# Reading an antibody interface with a Streptomyces transposase

Our target was a transposase from Streptomyces, possibly a single domain of it.

Target sequence, whose residues carry no prefix: MSRRPAWLFEGARIYDPSKDCEAVVQFVGEWNDPRTHRIVPDAVFLRPEGGGAEWVVTDHQALRQADAR

Starting antibody Fv, with heavy (H:) and light (L:) chains each numbered sequentially: VH: EVQLLESGGGLVQPGGSLRLSCAASGFPFSEYEMSWVRQAPGKGLEWVSSIFAFFGYTYYADSVKGRFTISRDNSKNTLYLQMNSLRAEDTAVYYCARHGYLGSNSPDGEPVWGQGTTVTVSS VL: QAVLTQPASLSASPGASASLTCTLRSGISVDYKVIYWYQQKPGSPPQYLLRYFSDSNKQQGSGVPSRFSGSKDASANAGILLISGLQSEDEADYYCMIRHGMPWVFGGGTKLTVL

Computed backbone of the complex, before any changes:
């Protein structure tokens, strides 16, 4: 599995290309996925920067640093 | 104004059951992770269970796993805790809590606590 | 080994400052955790005070006086709650919290006495 980048931490602003939105990390770390009962080593829980519903990303390599705008 | 109001506490014998409710108002309830946190008399805070907003994923402390079930009804803005096989060590004030939202400086990013409801498990 | 350790009690004089520590277990770095702080007075629920990740990523709770502030001591692997200009109403229990995994994890709490 890939190492977690230094920019990926709780409270960080990031970009999720699959949602085409900037988001804030609510949690990153080990997660026992209750649907599959498999351990995800570096699951990332995200919310849109403007608020709204949370989602989970199980492959953090899909995420990007947010632009500095 | 955000409000959380717990109910359903009471006196129950060991092995009994109780259902706690938490009525929520003043925020978009369906968007928030909700939790139960308890405090035994004279003791500190202990997280019990959480339910996620999305897909209703649920998580439990080891001490309650298999005995307690957290659930929510988004149409009624209500959080529940079904407590089965109660033990004396489950005696506590049970708080309903809304988890805060990281990255926001507005009140909707703050954790909020209810007033609590008391559960006493005694012969 | 407790995930979070807080001293059980602390005393300070009115007008002074109190520095409340929340030490993370070895293997969990304070640098990567948001530290939440709550105040609880007897007979009342906990109340949110603030959270702190860094000086650029922190939040003061609504209505919480600016004399409450958060920081970190990386060399001690600890979150810090600073209460300056202590007043008698600051006498309370203080809890720190982090998320570790999905669970919320609380410290054991510090009873602050203002004498």
């Amino acid at each position: 599995m890939s190492r977690r980048p230094a920019w990926l931490f709780e409270g960080a602003r990031i970009y999720d290309p699959s949602k085409d939105c900037e988001a804030v990390v609510q949690f990153v770390g080990e997660w026992n996925d209750p649907r599959t009962h498999r351990i995800v080593p570096d699951a990332v829980f995200l919310r849109p920067e403007g608020g709204g519903a949370e989602w989970v990303v199980t492959d953090h390599q899909a995420l990007r640093q947010a632009d500095a705008r | 104004e955000v409000q959380l109001l717990e109910s359903g506490g009471g006196l129950v014998q060991p092995g009994g059951s109780l259902r706690l409710s938490c009525a929520a108002s003043g925020f978009p309830f369906s968007e928030y992770e909700m939790s139960w946190v308890r405090q035994a008399p004279g003791k500190g805070l202990e997280w019990v269970s959480s339910i996620f907003a999305f897909f209703g994923y649920t998580y439990y402390a080891d001490s309650v796993k298999g005995r307690f079930t957290i659930s929510r009804d988004n149409s009624k803005n209500t959080l529940y805790l079904q407590m089965n096989s109660l033990r004396a060590e489950d005696t506590a004030v049970y708080y309903c809590a809304r988890h805060g939202y990281l990255g926001s400086n507005s009140p909707d990013g703050e954790p909020v606590w209810g007033q609590g409801t008391t559960v006493t498990v005694s012969s | 080994q407790a995930v979070l350790t807080q001293p059980a009690s602390l005393s300070a004089s009115p007008g002074a400052s109190a520095s409340l520590t929340c030490t993370l277990r070895s293997g969990i770095s304070v640098d990567y955790k948001v530290i939440y702080w709550y105040q609880q007075k007897p007979g009342s629920p906990p109340q949110y005070l603030l959270r702190y990740f860094s000086d650029s990523n922190k939040q003061q709770g609504s209505g919480v006086p600016s004399r409450f502030s958060g920081s970190k001591d990386a060399s001690a692997n600890a979150g810090i709650l600073l209460i300056s200009g202590l007043q008698s109403e600051d006498e309370a229990d203080y809890y720190c919290m982090i998320r570790h995994g999905m669970p919320w994890v609380f410290g054991g709490g510090t009873k602050l006495t203002v004498l």

Every structure and every change in binding here was computed, and none was measured.

## 1. H:G103K

We began in CDR-H3 with H:G103K, at a glycine that just brushed target V24. Given this swap, the antibody was predicted to bind far worse. It could no longer be placed reliably on the target, perhaps because a long, charged side chain had no room there.

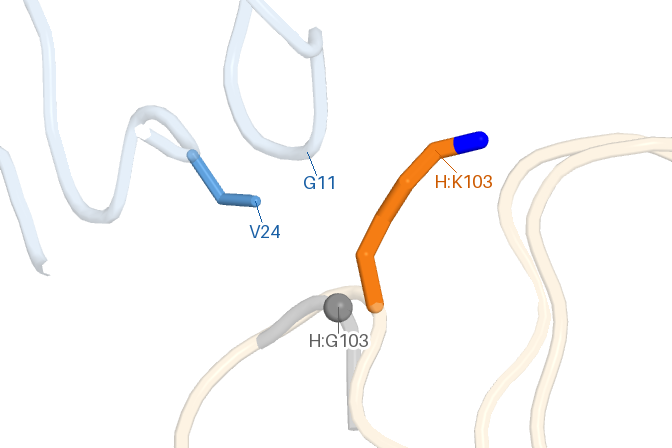
H:G103K near G11 and V24, with the old side chain gray, the new one orange and target residues blue. These views use one predicted model apiece and draw its polar contacts as dashes; some don't hold up in repeat predictions, and the text doesn't count them.

## 2. L:K33R

Next came L:K33R, at a CDR-L1 lysine that had no consistent target contact at this point. Predicted binding deteriorated. The charge was conserved, yet the pose became uncertain, and the contacts did not tell us why.

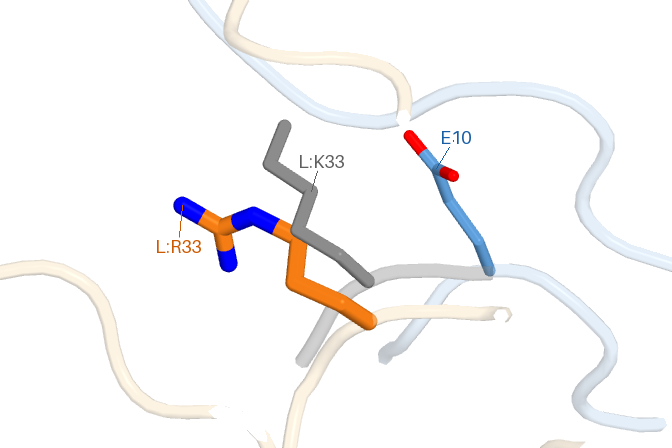
L:K33R beside target E10.

## 3. H:F54G

In CDR-H2, H:F54G removed a ring that only grazed target E54. Set against the parent sequence, our best design so far, its computed affinity came out ahead, and the swap was kept. The glycine lay lightly against target A53 and E54, while L:V34 gained a backbone hydrogen bond to E10. The ring had probably taken up space without giving much back.

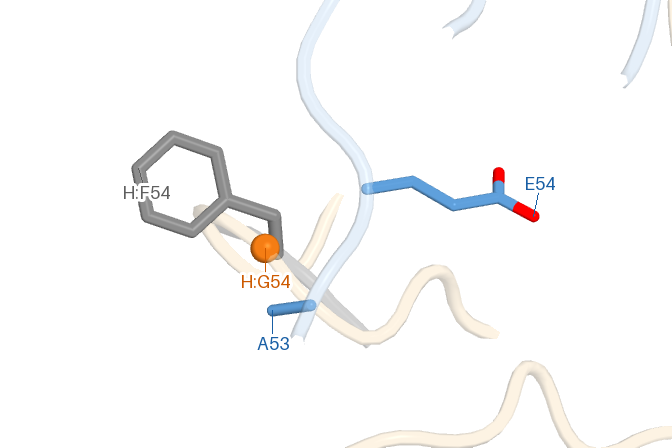
H:F54G beside target A53 and E54.

## 4. H:F52L

Two residues away, H:F52L changed a phenylalanine packed against target F45 and E54. The predicted outcome was a large improvement, and this became the parent sequence.

Leucine held both contacts, but the interesting part was its neighbors. H:A53 and H:G54 each gained a backbone hydrogen bond to target E54, and H:E33 no longer sat close to that residue's like charge. The smaller, still hydrophobic side chain apparently let the loop settle against the target.

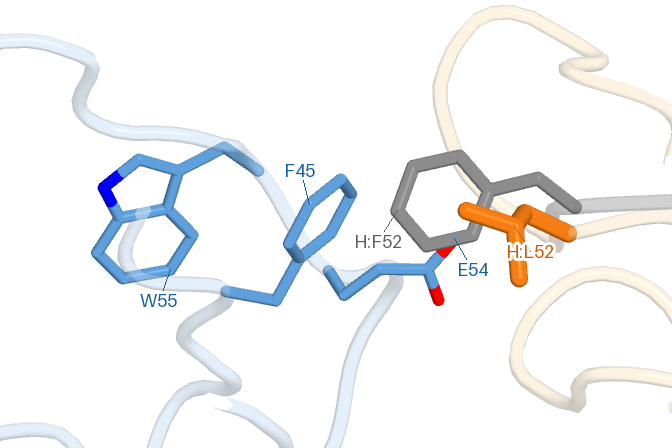
H:F52L among target F45, E54 and W55.

## 5. H:L52M + L:M102I

This step paired H:L52M, at that same leucine, with L:M102I, at a CDR-L3 methionine nestled against target F27, W31 and F45. Scoring placed the pair far below the parent sequence.

H:M52 kept the leucine's partners, but L:I102 reached only F45. Both backbone bonds to E54 went, H:F55 left target W55, and H:E33 approached E54 again. A branched isoleucine may have fitted the aromatic patch less well than flexible methionine, though either swap could have caused the loss.

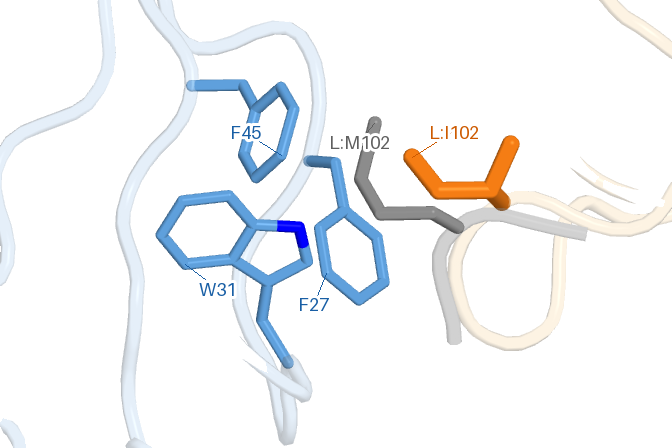
L:M102I with target F27, W31 and F45.

## 6. L:R99L

Staying in CDR-L3, L:R99L replaced an arginine that rested on target F27. With leucine, the antibody was expected to bind far worse. The new residue found no lasting contact, the pose shifted, and H:E31 lost its hydrogen bond to the backbone of target G52. Arginine's reach or charge may have helped hold the orientation.

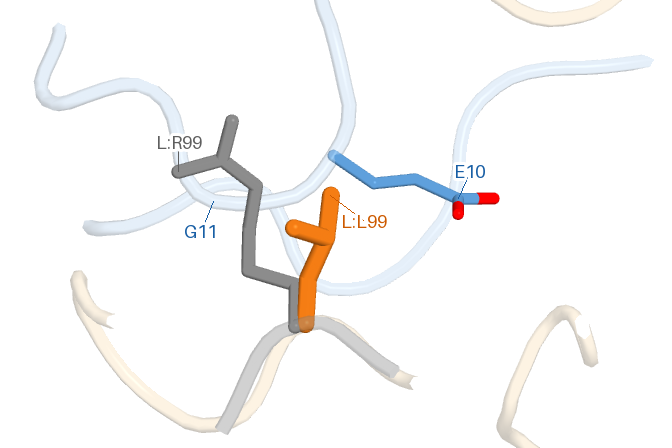
L:R99L with target E10 and G11, the old binder laid onto the new pose.

## 7. H:G54R

H:G54R put a side chain back on the glycine whose backbone bonded to target E54. Modelled binding deteriorated sharply. Arginine kept that bond and even packed against target A53 and E54, but L:R99 lost its contact with F27. Bulk here seemed to buy local contact at the expense of the wider fit.

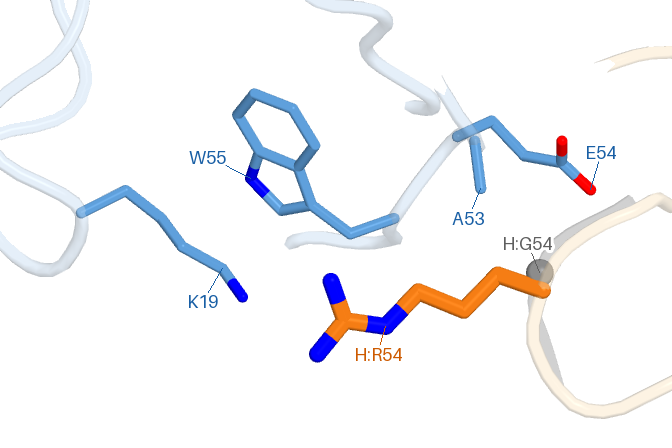
H:G54R with target K19, A53, E54 and W55.

## 8. L:G101F

What about another glycine? L:G101F changed one in CDR-L3 that skimmed target F27 and E30. Its predicted affinity came out about even with the parent sequence, which we retained. The ring lay against E30, so there was evidently room, but the added contact brought no clear benefit.

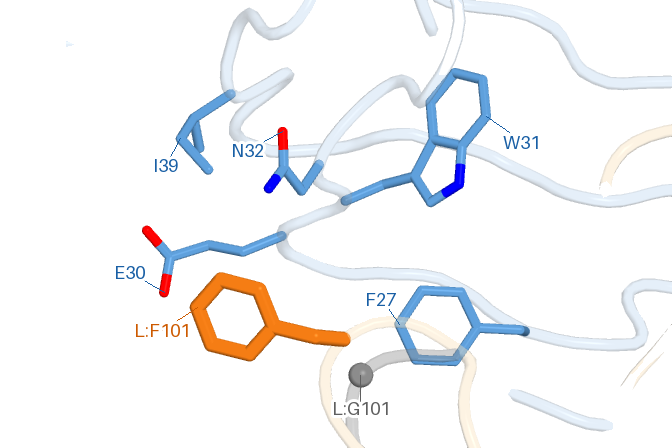
L:G101F with target F27, E30, W31, N32 and I39.

## 9. H:G54E

Back at the glycine bonded to target E54, we tried H:G54E. The computed result was a steep decline, with no dependable pose. Repulsion between the two glutamates may have contributed. But phenylalanine and arginine had also fared worse than glycine, so the simpler inference was that large side chains fitted poorly, whatever their charge.

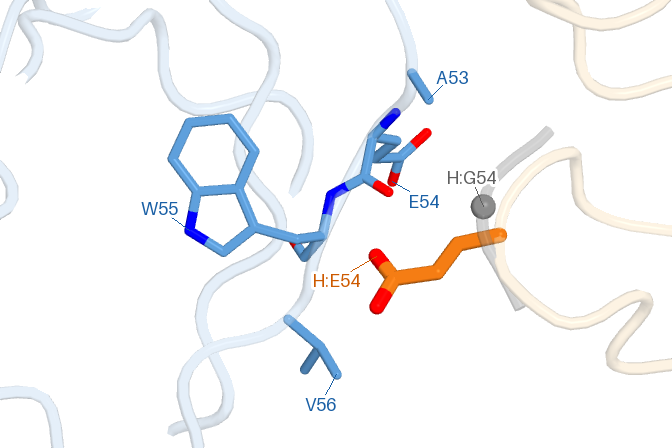
H:G54E with target A53, E54, W55 and V56.

## 10. H:A53P + L:V34N

H:A53P + L:V34N altered two residues with backbone hydrogen bonds. The alanine bonded to target E54 and touched A53, while the valine both bonded to and leaned on E10. The calculation put this variant far below the parent sequence, and its pose was unresolved. Proline lacks an amide hydrogen and asparagine is more polar than valine, so either could have disturbed an anchor.

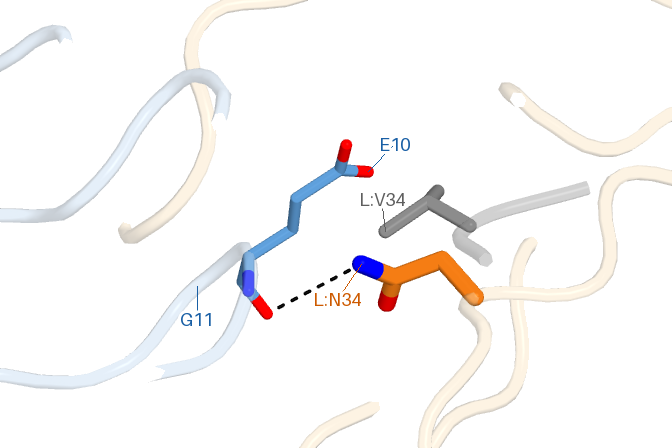
L:V34N beside target E10 and G11.

## 11. L:R99F

L:R99F offered target F27 an aromatic neighbor in place of the arginine lying against it. Given this swap, the antibody was predicted to bind much more weakly. No convincing pose emerged. As with leucine, a purely hydrophobic side chain seemed a poor substitute.

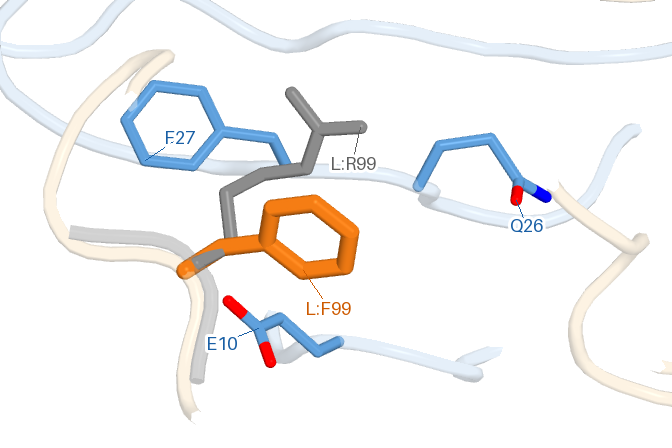
L:R99F with target E10, Q26 and F27, the variant laid onto the earlier design's pose.

## 12. L:F53R

Over in CDR-L2, L:F53R replaced a ring packed against target F9. Predicted binding persisted essentially unchanged, and the parent sequence stood. Arginine also lay against F9, and L:Y32 joined it there, possibly making up for the missing ring.

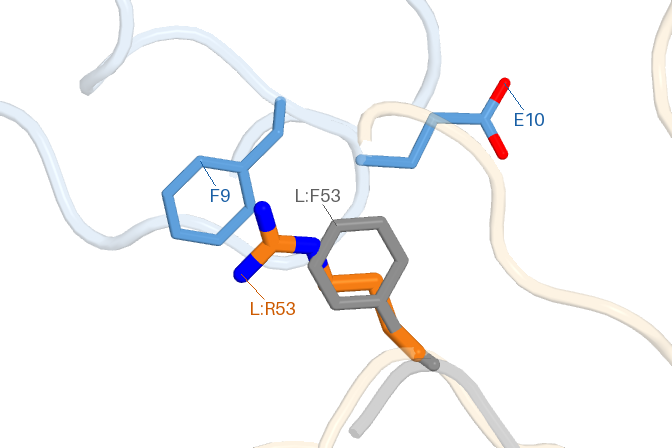
L:F53R beside target F9 and E10.

## 13. L:K33L

L:K33L revisited the CDR-L1 lysine, which by now formed a salt bridge with target E10. The variant's modelled affinity came out far behind. Leucine hardly reached E10, and on the other chain H:L52, H:A53 and H:G54 lost their hold on E54. The salt bridge probably helped seat the whole antibody, although the earlier arginine result suggested that positive charge alone was not enough.

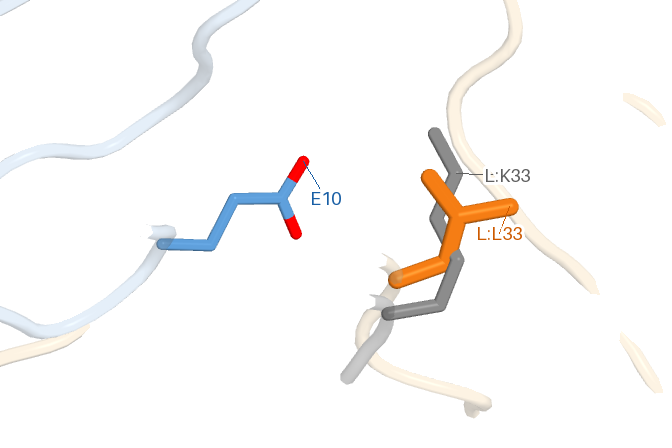
L:K33L beside target E10.

## 14. H:G56E

H:G56E placed an acid at a CDR-H2 glycine in glancing contact with target R35. The predicted outcome was a decline. Glutamate formed no steady salt bridge, or any other lasting contact.

H:Y101 gained packing against Q26 and E54, but H:E31 lost its backbone bond to R47. Target E54 also lost its contacts with H:L52 and H:A53 and came close to H:E33. The swap seemed to unsettle the loop's fit.

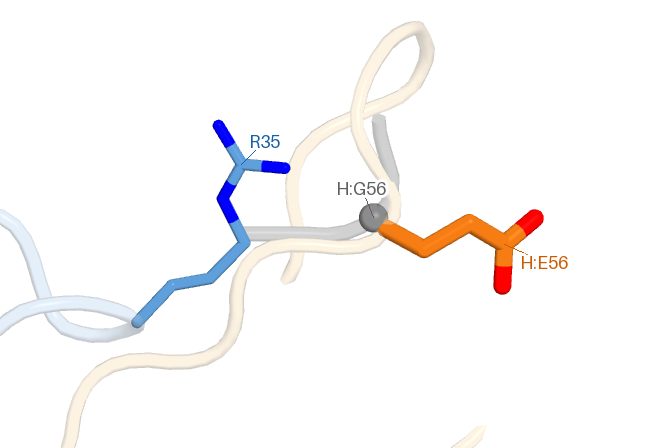
H:G56E beside target R35.

## 15. L:Y32D + L:G101N

L:Y32D + L:G101N changed two lightly engaged residues, a CDR-L1 tyrosine brushing target E10 and the glycine skimming F27 and E30. Scoring placed the pair above the parent sequence, and both swaps were carried forward. Aspartate still only brushed E10, while asparagine grazed F27, E30 and W31. Such faint contacts did not explain the gain, and neither swap could be credited alone.

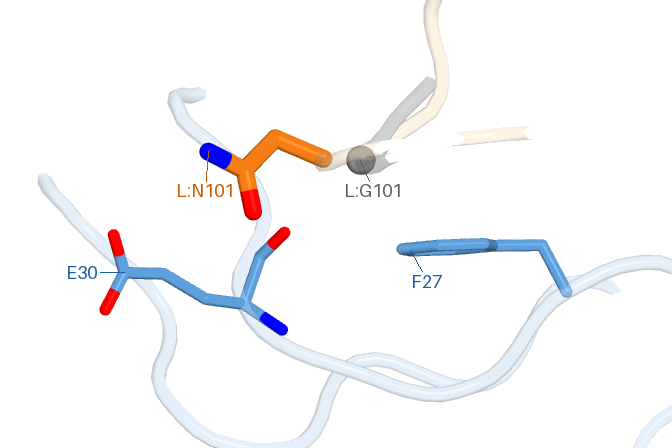
L:G101N beside target F27 and E30.

## 16. H:Y101W + L:F53W

H:Y101W + L:F53W enlarged two rings, the CDR-H3 tyrosine against target R47 and the CDR-L2 phenylalanine against F9. With both tryptophans, the antibody was expected to bind worse. Each kept its partner and found no new one. Extra bulk may have been awkward at either site, but the contacts left the cause open.

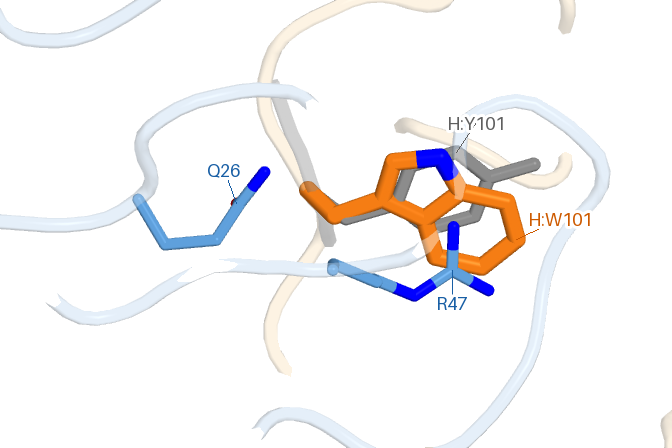
H:Y101W beside target Q26 and R47.

## 17. L:R99Y

L:R99Y took us back to the arginine on target F27. Computed binding deteriorated, even though tyrosine kept that contact and H:Y59 gained packing against W31. Leucine, phenylalanine and tyrosine had now all fallen short, suggesting that arginine's charge or flexible shape supplied something beyond packing.

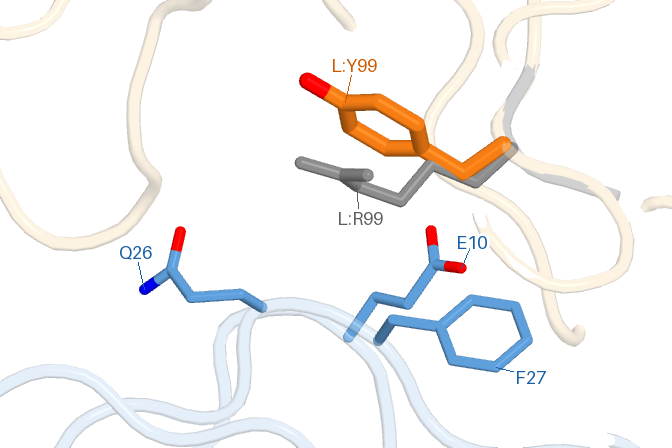
L:R99Y with target E10, Q26 and F27.

## 18. L:D32H

L:D32H exchanged the aspartate that brushed target E10. Predicted affinity came out about even, so aspartate stayed. Histidine touched E10 just as faintly, which suggested that the gain in step 15 had not required a negative charge here.

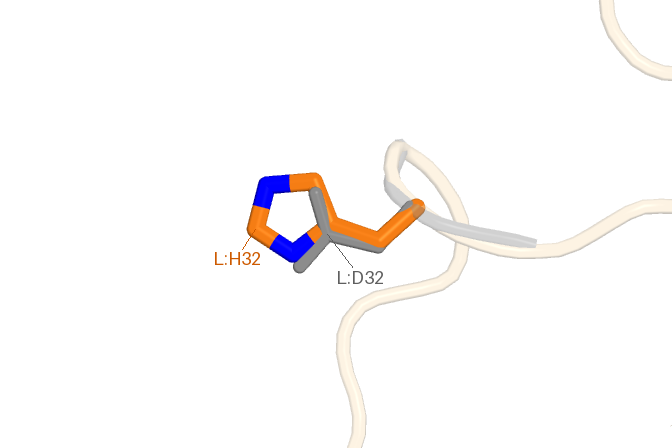
L:D32H, with no target residue close enough to be drawn.

## What this target wanted

The best design overall carried H:F52L + H:F54G + L:Y32D + L:G101N. It was predicted to bind far better than the start, with a confidently modelled interface.

Final sequence: VH: EVQLLESGGGLVQPGGSLRLSCAASGFPFSEYEMSWVRQAPGKGLEWVSSILAGFGYTYYADSVKGRFTISRDNSKNTLYLQMNSLRAEDTAVYYCARHGYLGSNSPDGEPVWGQGTTVTVSS VL: QAVLTQPASLSASPGASASLTCTLRSGISVDDKVIYWYQQKPGSPPQYLLRYFSDSNKQQGSGVPSRFSGSKDASANAGILLISGLQSEDEADYYCMIRHNMPWVFGGGTKLTVL

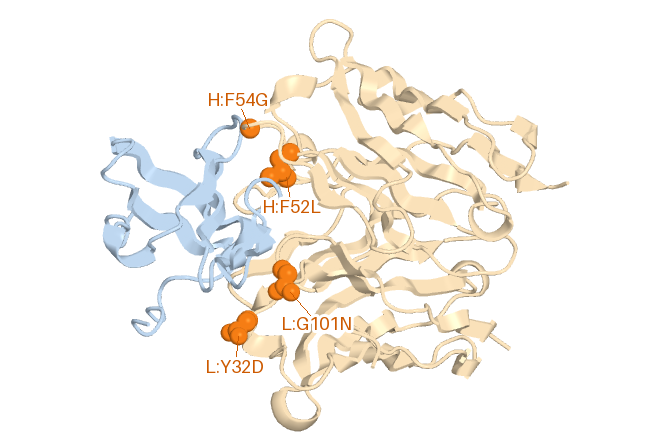
The whole final complex, with the target pale blue, the binder pale orange and side chains that differ from the start as orange spheres.

So what did the predictions favor? First, a compact CDR-H2, with leucine at H:52 against target F45 and E54, and small residues at H:53 and H:54 making backbone bonds to E54. Beside them, aromatic H:F55, H:Y57 and H:Y59 covered target W55, W31, P34 and R35, although we never varied those three.

Second, they favored long, flexible side chains on the light chain: lysine at L:33 paired with E10, arginine at L:99 against F27, and methionine at L:102 spanning F27, W31 and F45. That methionine was tested only in a paired swap, as were L:V34 on E10 and H:Y101 on R47. Untested hydrogen bonds from H:E31 to G52, H:L102 to Q26 and L:N57 to E10 completed the interface, while L:32, L:53 and L:101 tolerated some variety.

Finally, the predictions argued against large side chains at H:54, lysine for the glycine at H:103, glutamate for the glycine at H:56, and replacing L:K33 or L:R99. They favored preserving the backbone bonds to E54 and the salt bridge to E10 over adding bulk for extra contact.